# Shaping a nanobody against a bacterial TIR domain

A valine on a helix near the end of the target chain sits among aromatic side chains from the starting binder. Beside it lie a patch of hydrophobic strand residues and several loops. The target is a bacterial Toll/interleukin-1 receptor (TIR) domain-containing protein, and the binder is a nanobody. All structures and binding effects described here are computed, and none has been tested by experiment.

Target sequence: MTYAAFISHATEDKDDLVRPLADILQRLGHTIWYDEFQLRVGDSLRRSIDKGLASSQFGIVVLSPSFFAKQWPQYELDGLVAKEIAGGKVILPLWHKISKDEVLAYSPTLADKVALNTASYSIDELGAALSNVLKGT

Starting nanobody: DVQLVESGGGVVQPGGSLRLSCVASGYSIEDLFMGWYRQAPGKEREKVAHIFFFWYTQYADSAKGRFTISRDESKNTVYLQMNSLRPEDTAAYYCRAQPLIKPEPYWGQGTLVTVSS

Modelled complex:
Amino acid sequence: MTYAAFISHATEDKDDLVRPLADILQRLGHTIWYDEFQLRVGDSLRRSIDKGLASSQFGIVVLSPSFFAKQWPQYELDGLVAKEIAGGKVILPLWHKISKDEVLAYSPTLADKVALNTASYSIDELGAALSNVLKGT
Amino acid sequence: DVQLVESGGGVVQPGGSLRLSCVASGYSIEDLFMGWYRQAPGKEREKVAHIFFFWYTQYADSAKGRFTISRDESKNTVYLQMNSLRPEDTAAYYCRAQPLIKPEPYWGQGTLVTVSS
């Protein structure tokens, strides 16, 4: 089965952001995969991302205080910005409840890859903008 | 409303290069998904390139490796650098601006590119 996107997220962000956002994207006609992408301390971020990209064109990764509280090694964070993903697949960082200064403290390269921010847009607006990206043209 | 003014079209020989510009007004390009489309005589309008945010670009297969889309926020402008031009690239080229959260895009009036010896 092929999905338009998966949403990788800390479990704490599921109810206030990820489920509502996935519902909106599904209403707009996109197949979204997120239940199996809840991140916990001790998980492998790279393995989770690779699993999602095996069946998805896009990976949405929610960068939040809860996400960074999982204490990822630097090499896992660096993997989120790697440009050499086969098949033209893309990781889209979504900033949730976090400032640029906070992201910069964890990863300067992630701070340069801002896509969308929950501080700037309602969930409905985020859904519309992401839908435009997922459609391409 | 967004207004888009394309420039940079012209006549060039095969293998040549052109740089198209699209100046946007009425909106910051930070709030727009920008792109280039083209329409050759007798053909449907087709996507050439899109840029999402500052860094995510998409290209039609016919453009990959030859064309580069970019943007300059200080000039509210999007560019299409076209290299290794071929006669089949002859078309009217249109700038397209898609507001981030709205479904309907805005279009420029077009700039003509002719590739011929």
């Amino acid at each position: 089965m092929t999905y338009a996107a998966f949403i990788s997220h800390a479990t704490e962000d599921k109810d206030d952001l990820v489920r509502p956002l996935a519902d909106i994207l599904q209403r707009l006609g996109h197949t979204i995969w997120y239940d199996e992408f809840q991140l916990r301390v001790g998980d492998s971020l790279r393995r989770s991302i690779d699993k999602g990209l095996a069946s998805s064109q896009f990976g949405i990764v929610v960068l939040s205080p809860s996400f960074f509280a999982k204490q990822w090694p630097q090499y896992e964070l660096d993997g989120l910005v790697a440009k050499e993903i086969a098949g033209g697949k893309v990781i889209l960082p979504l900033w949730h409840k976090i400032s640029k200064d906070e992201v910069l403290a964890y990863s300067p390269t992630l701070a340069d890859k801002v896509a969308l921010n929950t501080a700037s847009y309602s969930i409905d607006e985020l859904g519309a903008a992401l839908s435009n990206v997922l459609k391409g043209t | 409303d967004v207004q888009l003014v394309e420039s940079g079209g012209g006549v060039v020989q095969p293998g040549g290069s052109l740089r198209l510009s699209c100046v946007a007004s009425g909106y910051s390009i930070e709030d727009l998904f920008m792109g280039w489309y083209r329409q050759a005589p007798g053909k449907e309008r087709e996507k050439v390139a899109h840029i999402f945010f500052f860094w995510y670009t998409q290209y039609a297969d016919s453009a990959k490796g030859r064309f580069t889309i970019s943007r300059d926020e200080s000039k509210n402008t999007v560019y299409l650098q076209m290299n290794s031009l071929r006669p089949e690239d002859t078309a009217a080229y249109y700038c397209r601006a898609q507001p981030l959260i709205k479904p309907e895009p805005y279009w420029g009036q077009g700039t003509l590119v002719t590739v011929s010896s």

Residues are numbered sequentially along each chain, without an antibody numbering scheme. The valine is target Val133, which meets Phe33 of the nanobody's CDR1 loop and Phe52, Phe53 and Tyr56 of CDR2. Nearby, binder Trp55 lies against the target's strands, while CDR3 reaches target Tyr121, Glu125 and Asn132. Each mutant is made from, and compared with, the baseline: the best design so far.

## 1. F52L/Y56R

F52L/Y56R probably impairs binding severely. In the baseline, binder Phe52 rests against target Val133 and Gly136, and Tyr56 covers target Phe58, Val90 and Val133. The mutant yields no reliable pose. Placing a charged arginine on that hydrophobic patch is a plausible cause, although the two mutations are not separated here.

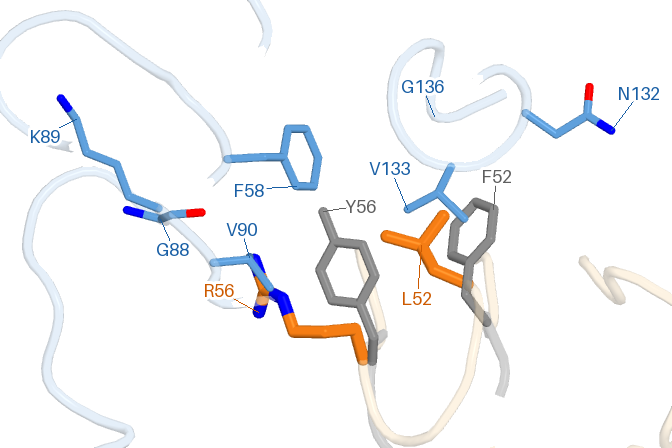
F52L/Y56R laid onto the earlier pose near target Phe58, Val90 and Val133, with old side chains gray, new ones orange and target residues blue. In every panel, a dashed line is a polar contact in that particular model; some don't hold up in repeat predictions, and the text doesn't count them.

## 2. R96N

In the presence of R96N, predicted binding appears greatly diminished. Binder Arg96, at the base of CDR3, only grazes target Thr137, yet the mutant cannot be placed with confidence. So slight a contact does not explain the loss; the arginine may help support the nanobody's own structure.

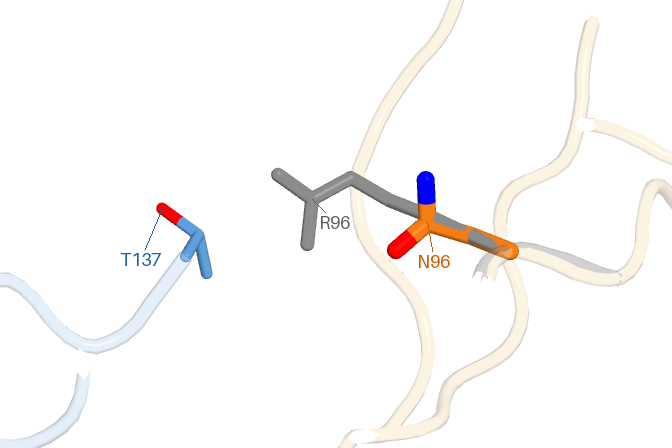
R96N laid onto the earlier pose beside target Thr137.

## 3. F33R

With F33R, the binder is predicted to grip the target far worse. Binder Phe33 lies against target Asn132 and Val133, and no dependable pose remains once arginine replaces it. This helix surface probably needs a nonpolar partner, since covering a charged group is costly without an opposite charge nearby.

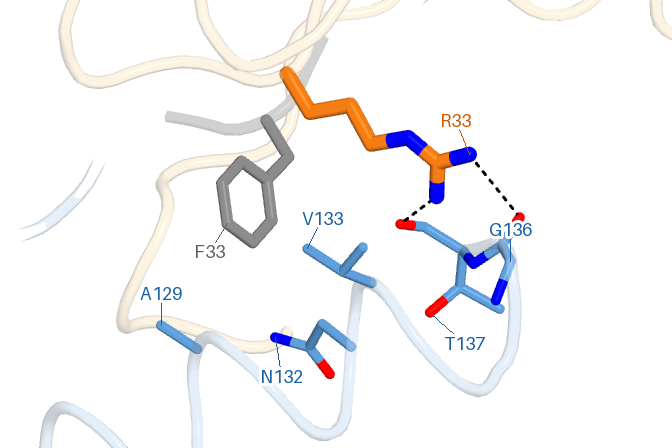
F33R near target Ala129, Asn132 and Val133.

## 4. F52W/F53Y

There is reason to expect that F52W/F53Y makes binding weaker. Binder Phe52 contacts target Val133 and Gly136, while Phe53 nestles among target Ala115, Leu116 and Val133. The mutant's pose is uncertain. Both positions stay aromatic, so the larger ring at 52 or the added hydroxyl at 53 may fit poorly in these nonpolar surroundings.

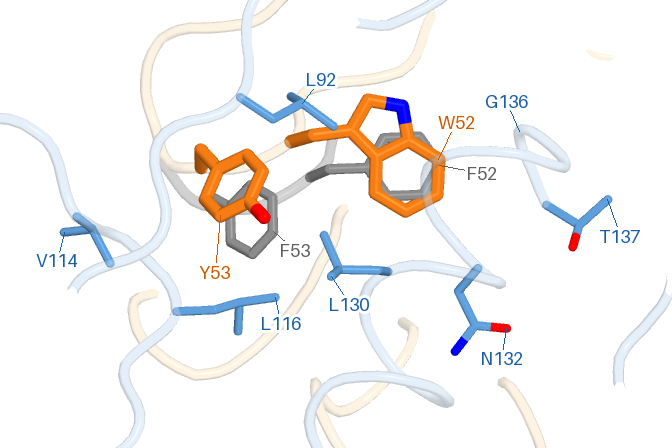
F52W/F53Y near target Leu92, Leu116 and Gly136.

## 5. F33P/Y56K

The predicted outcome of F33P/Y56K is a large loss of binding. The mutations remove the binder's rings from target Asn132 and Val133 and from the patch around target Phe58 and Val90, and no credible pose emerges. Proline may distort CDR1, and lysine brings charge to a hydrophobic surface; either could be responsible.

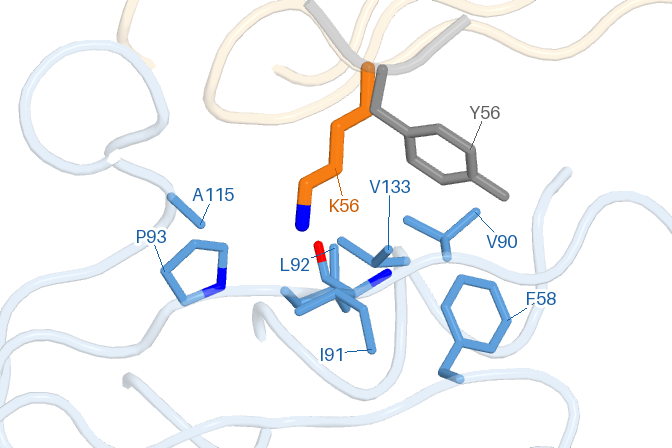
Y56K laid onto the earlier pose near target Phe58, Val90 and Val133.

## 6. I29L

I29L is predicted to improve binding. Neither isoleucine nor leucine at this CDR1 position touches the target consistently, so contacts do not account for the gain. Moving the side-chain branch away from the backbone may let the loop settle more favorably. I29L enters the baseline.

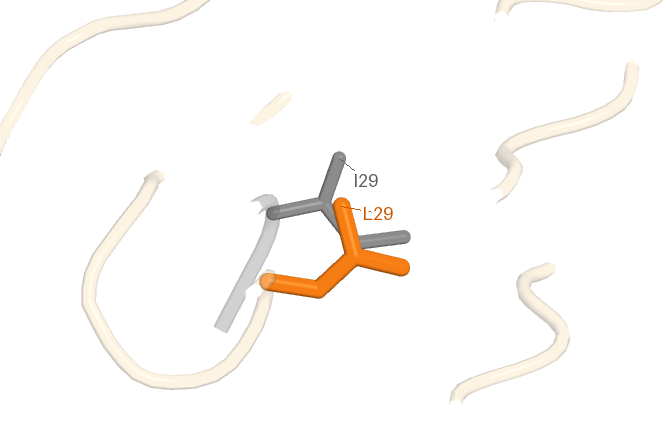
I29L, with no target residue close enough to be drawn.

## 7. W55S/Y56H

In the presence of W55S/Y56H, modeled binding appears sharply diminished. Binder Trp55 spreads over target Val90, Leu92, Pro93 and Lys113 and hydrogen-bonds to the backbone of Val114; serine merely brushes target Ala82. The pose shifts, with binder His56 meeting target Ala82, Val90 and Ile91 and bonding to the Leu80 backbone. These new contacts apparently cannot replace the broad coverage of the original rings.

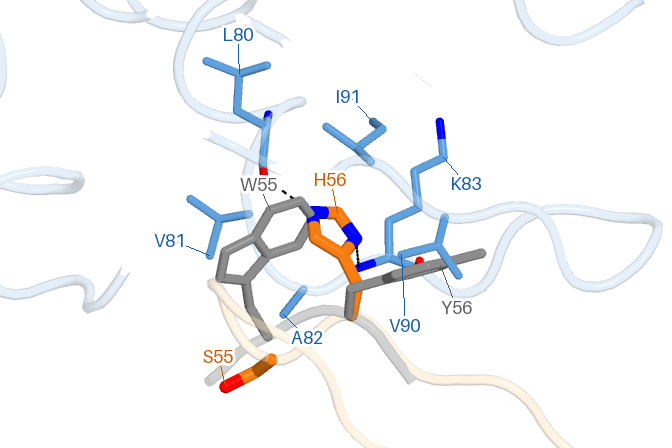
W55S/Y56H near target Leu80, Ala82, Val90 and Ile91, with the old binder laid onto the new pose.

## 8. F33M/F52I

With F33M/F52I, the binder is expected to grip the target better. Binder Met33 keeps the contacts with target Asn132 and Val133 but gives up Ala129. Ile52 only skims target Val133, where phenylalanine also reached Gly136 and Thr137. Meanwhile, binder Lys47 trades its hydrogen bond to the Gly136 backbone for one to Thr137, and binder His50 also bonds to that threonine.

Slimmer nonpolar side chains may let the end of the target chain settle differently, although neither mutation can be credited alone. Both join the baseline. Position 52 evidently need not be aromatic, which casts more suspicion on Y56R in the first mutant.

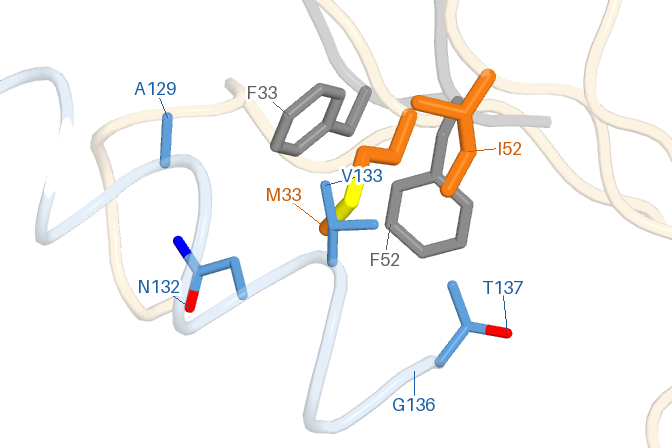
F33M/F52I near target Asn132, Val133, Gly136 and Thr137.

## 9. S28T/P103D

There is reason to expect that S28T/P103D makes binding neither stronger nor weaker. Binder position 28 stays clear of the target. In CDR3, Asp103 forms a salt bridge with target Lys135, where proline had no lasting contact. An exposed ion pair may gain little over the same charges in water. The baseline is unchanged.

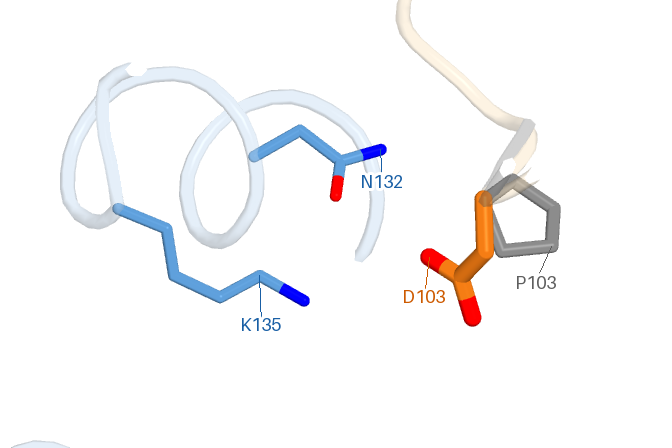
P103D near target Asn132 and Lys135.

## 10. S28T/E30D

The computed outcome of S28T/E30D is essentially no change in binding. Both CDR1 mutations are conservative, and neither position engages the target steadily before or after. They are not carried forward.

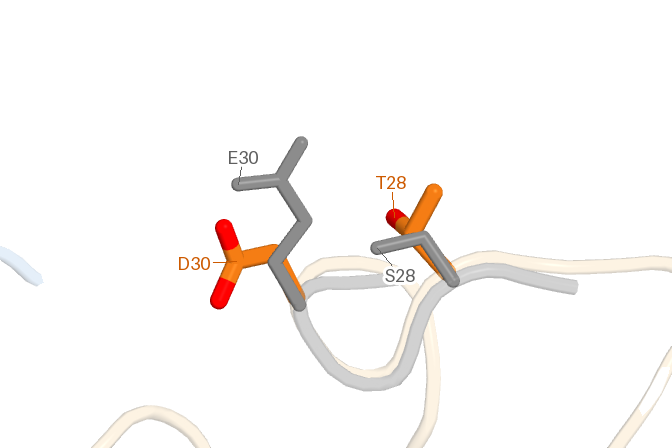
S28T/E30D, with no target residue close enough to be drawn.

## 11. L100K/I101Q

L100K/I101Q probably impairs binding greatly. In the baseline, the backbone of binder Leu100 hydrogen-bonds to target Asn132, and Ile101 leans on target Tyr121 and Glu125. The mutant has no trustworthy pose. Replacing both hydrophobic side chains with polar ones may loosen CDR3 from the helix.

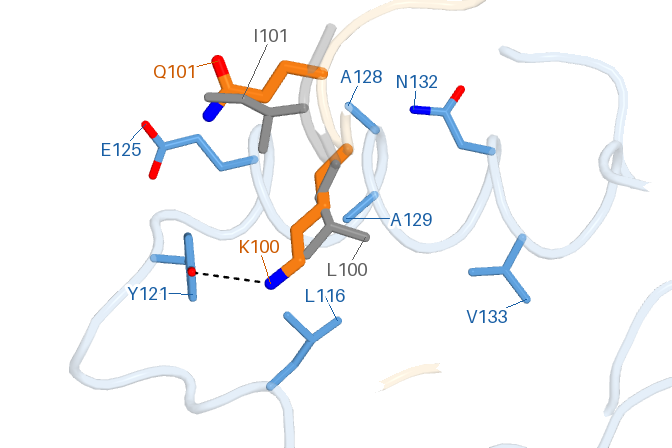
L100K/I101Q near target Tyr121, Glu125, Ala129 and Asn132.

## 12. L100P

In the presence of L100P, predicted binding appears much diminished. The backbone hydrogen bond to target Asn132 survives, and binder Leu32 gains contacts with the helix. However, binder Asp31 and Lys47 lose their hydrogen bonds to target Tyr121 and Thr137, and Met33 leaves Asn132. Losing leucine for a rigid proline seems to disturb the fit well beyond position 100.

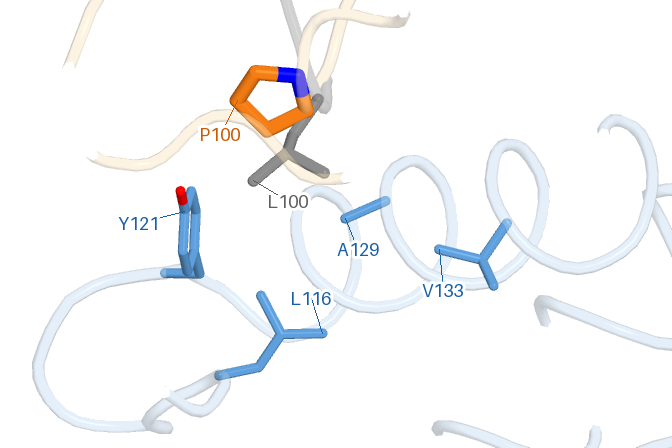
L100P near target Leu116, Tyr121, Ala129 and Val133.

## 13. I101S

With I101S, the binder is predicted to grip the target worse. Serine still touches target Tyr121 and Glu125, as isoleucine does, but offers much less nonpolar surface to the tyrosine ring and the glutamate's carbon chain. The extent of a contact probably matters here, beyond its mere presence.

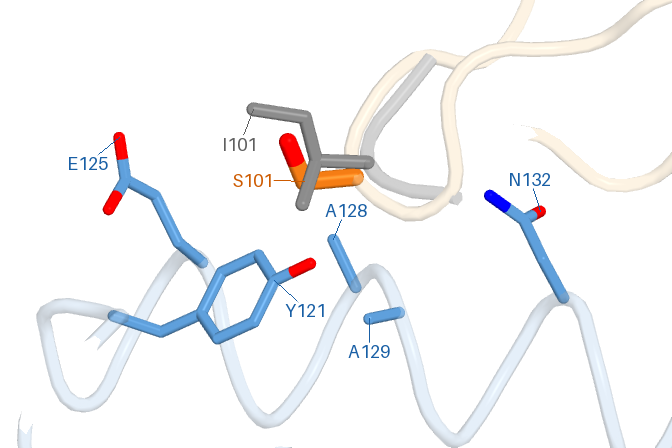
I101S beside target Tyr121 and Glu125.

## 14. Q58K/P103D

There is reason to expect that Q58K/P103D makes binding stronger. Binder Gln58 grazes target Gly88, whereas lysine makes no consistent contact. Binder Asp103 now only lightly touches target Asn132 and Lys135. Elsewhere, binder Met33 gains contact with target Thr137 and Leu100 with Ala129, while Lys47 and His50 lose packing against Thr137.

These small shifts do not clearly explain the gain. P103D brings no predicted benefit alongside S28T, so Q58K or the combination may matter. Both mutations enter the baseline.

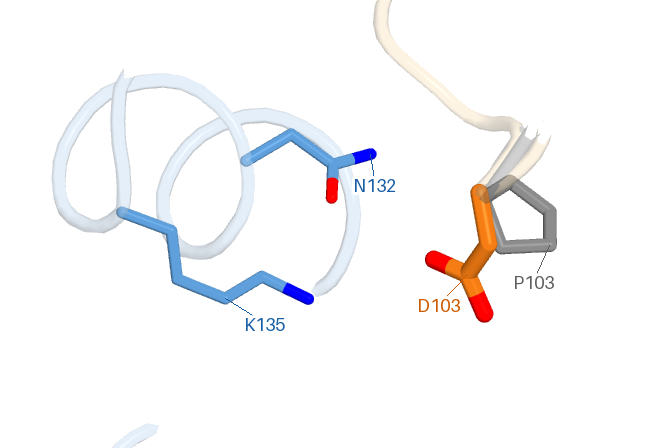
P103D beside target Asn132 and Lys135.

## 15. W55E/I101Y

The predicted outcome of W55E/I101Y is a severe loss of binding. Binder Trp55 covers target Val90, Leu92, Pro93 and the loop from Lys113 to Ala115, while Ile101 meets target Tyr121 and Glu125. The mutant gives no convincing pose. Glutamate is probably a poor substitute on the largely nonpolar strand surface, though the bulkier tyrosine may also contribute.

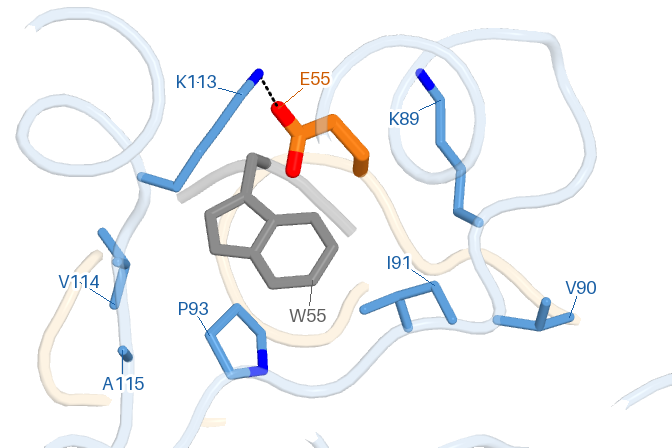
W55E near target Val90, Pro93, Lys113 and Val114.

## 16. F53L/K102M

F53L/K102M is predicted to impair binding heavily. Leucine retains binder Phe53's contacts with target Leu92, Leu116 and Val133 but misses Ala115, as does Trp55 in this mutant. Binder Met102 keeps lysine's backbone hydrogen bond to target Asn132, while Tyr37 and Lys47 lose theirs to target Thr137. Leucine may underfill the space left by the ring, but removing the charge at 102 could also matter.

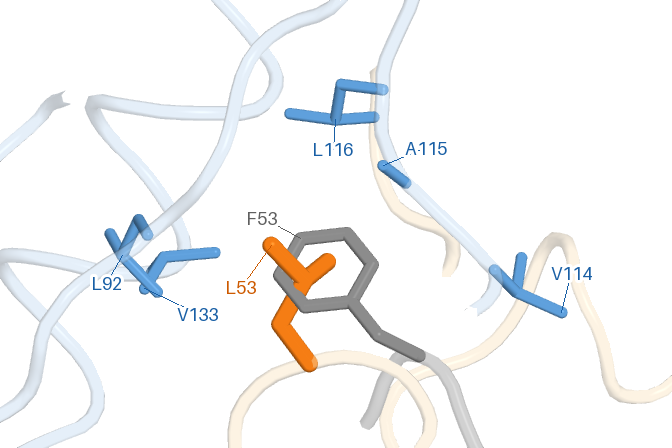
F53L among target Leu92, Ala115, Leu116 and Val133.

## 17. F53P

In the presence of F53P, modeled binding appears greatly diminished. Proline keeps none of the phenylalanine's steady contacts with target Leu92, Ala115, Leu116 and Val133. Neighboring binder Phe54 picks up Ala115 and Leu116, and Ile52 presses on Val133, but the hydrogen bonds from Tyr37 and Lys47 to target Thr137 disappear. The loss probably reflects both the missing ring and a reshaped CDR2.

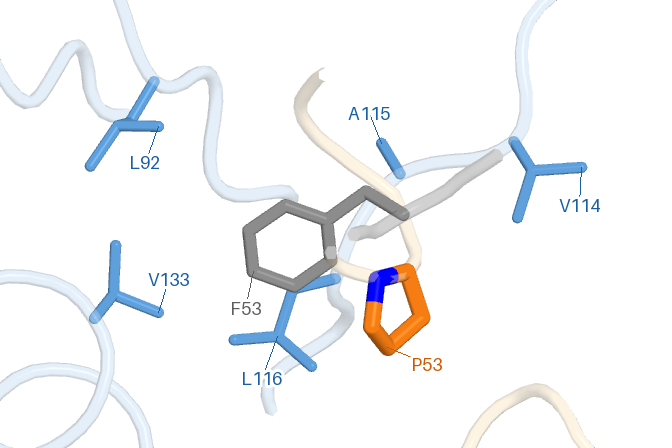
F53P near target Leu92, Ala115, Leu116 and Val133.

## What this target wants from a binder

The best design is the fourteenth mutant, carrying I29L/F33M/F52I/Q58K/P103D. Its predicted binding is far better than that of the starting nanobody, and its interface is modeled with confidence.

Final nanobody: DVQLVESGGGVVQPGGSLRLSCVASGYSLEDLMMGWYRQAPGKEREKVAHIIFFWYTKYADSAKGRFTISRDESKNTVYLQMNSLRPEDTAAYYCRAQPLIKDEPYWGQGTLVTVSS

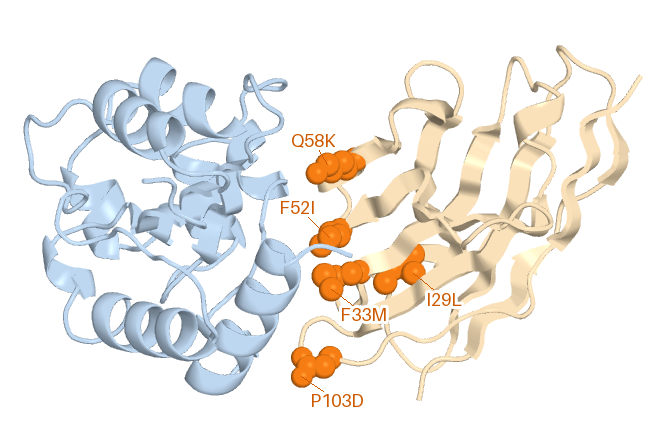
The final complex, with the target pale blue, the binder pale orange and side chains that differ from the start as orange spheres.

The predictions favor an aromatic core in CDR2: Phe53 between target Leu92, Leu116 and Val133, Trp55 across the strands and the Val114 backbone, and Tyr56 against target Phe58 and Val90. Every mutant altering these residues fares worse, although the changes at 55 and 56 always have a companion mutation.

Along the target helix, they favor nonpolar side chains: methionine at binder position 33, paired with isoleucine at 52, and leucine and isoleucine at 100 and 101. Polar contacts border this core, with the CDR3 backbone bonding to target Asn132, binder Asp31 to Tyr121, and framework Tyr37 and Lys47 to Thr137. Arg96 is worth keeping despite its modest contact, as are Leu29 and the Lys58/Asp103 pair, whose benefits remain unexplained.

The predictions argue against charged or small polar residues on the hydrophobic contacts, added bulk at 52 and 53 together, and proline at 33, 53 or 100.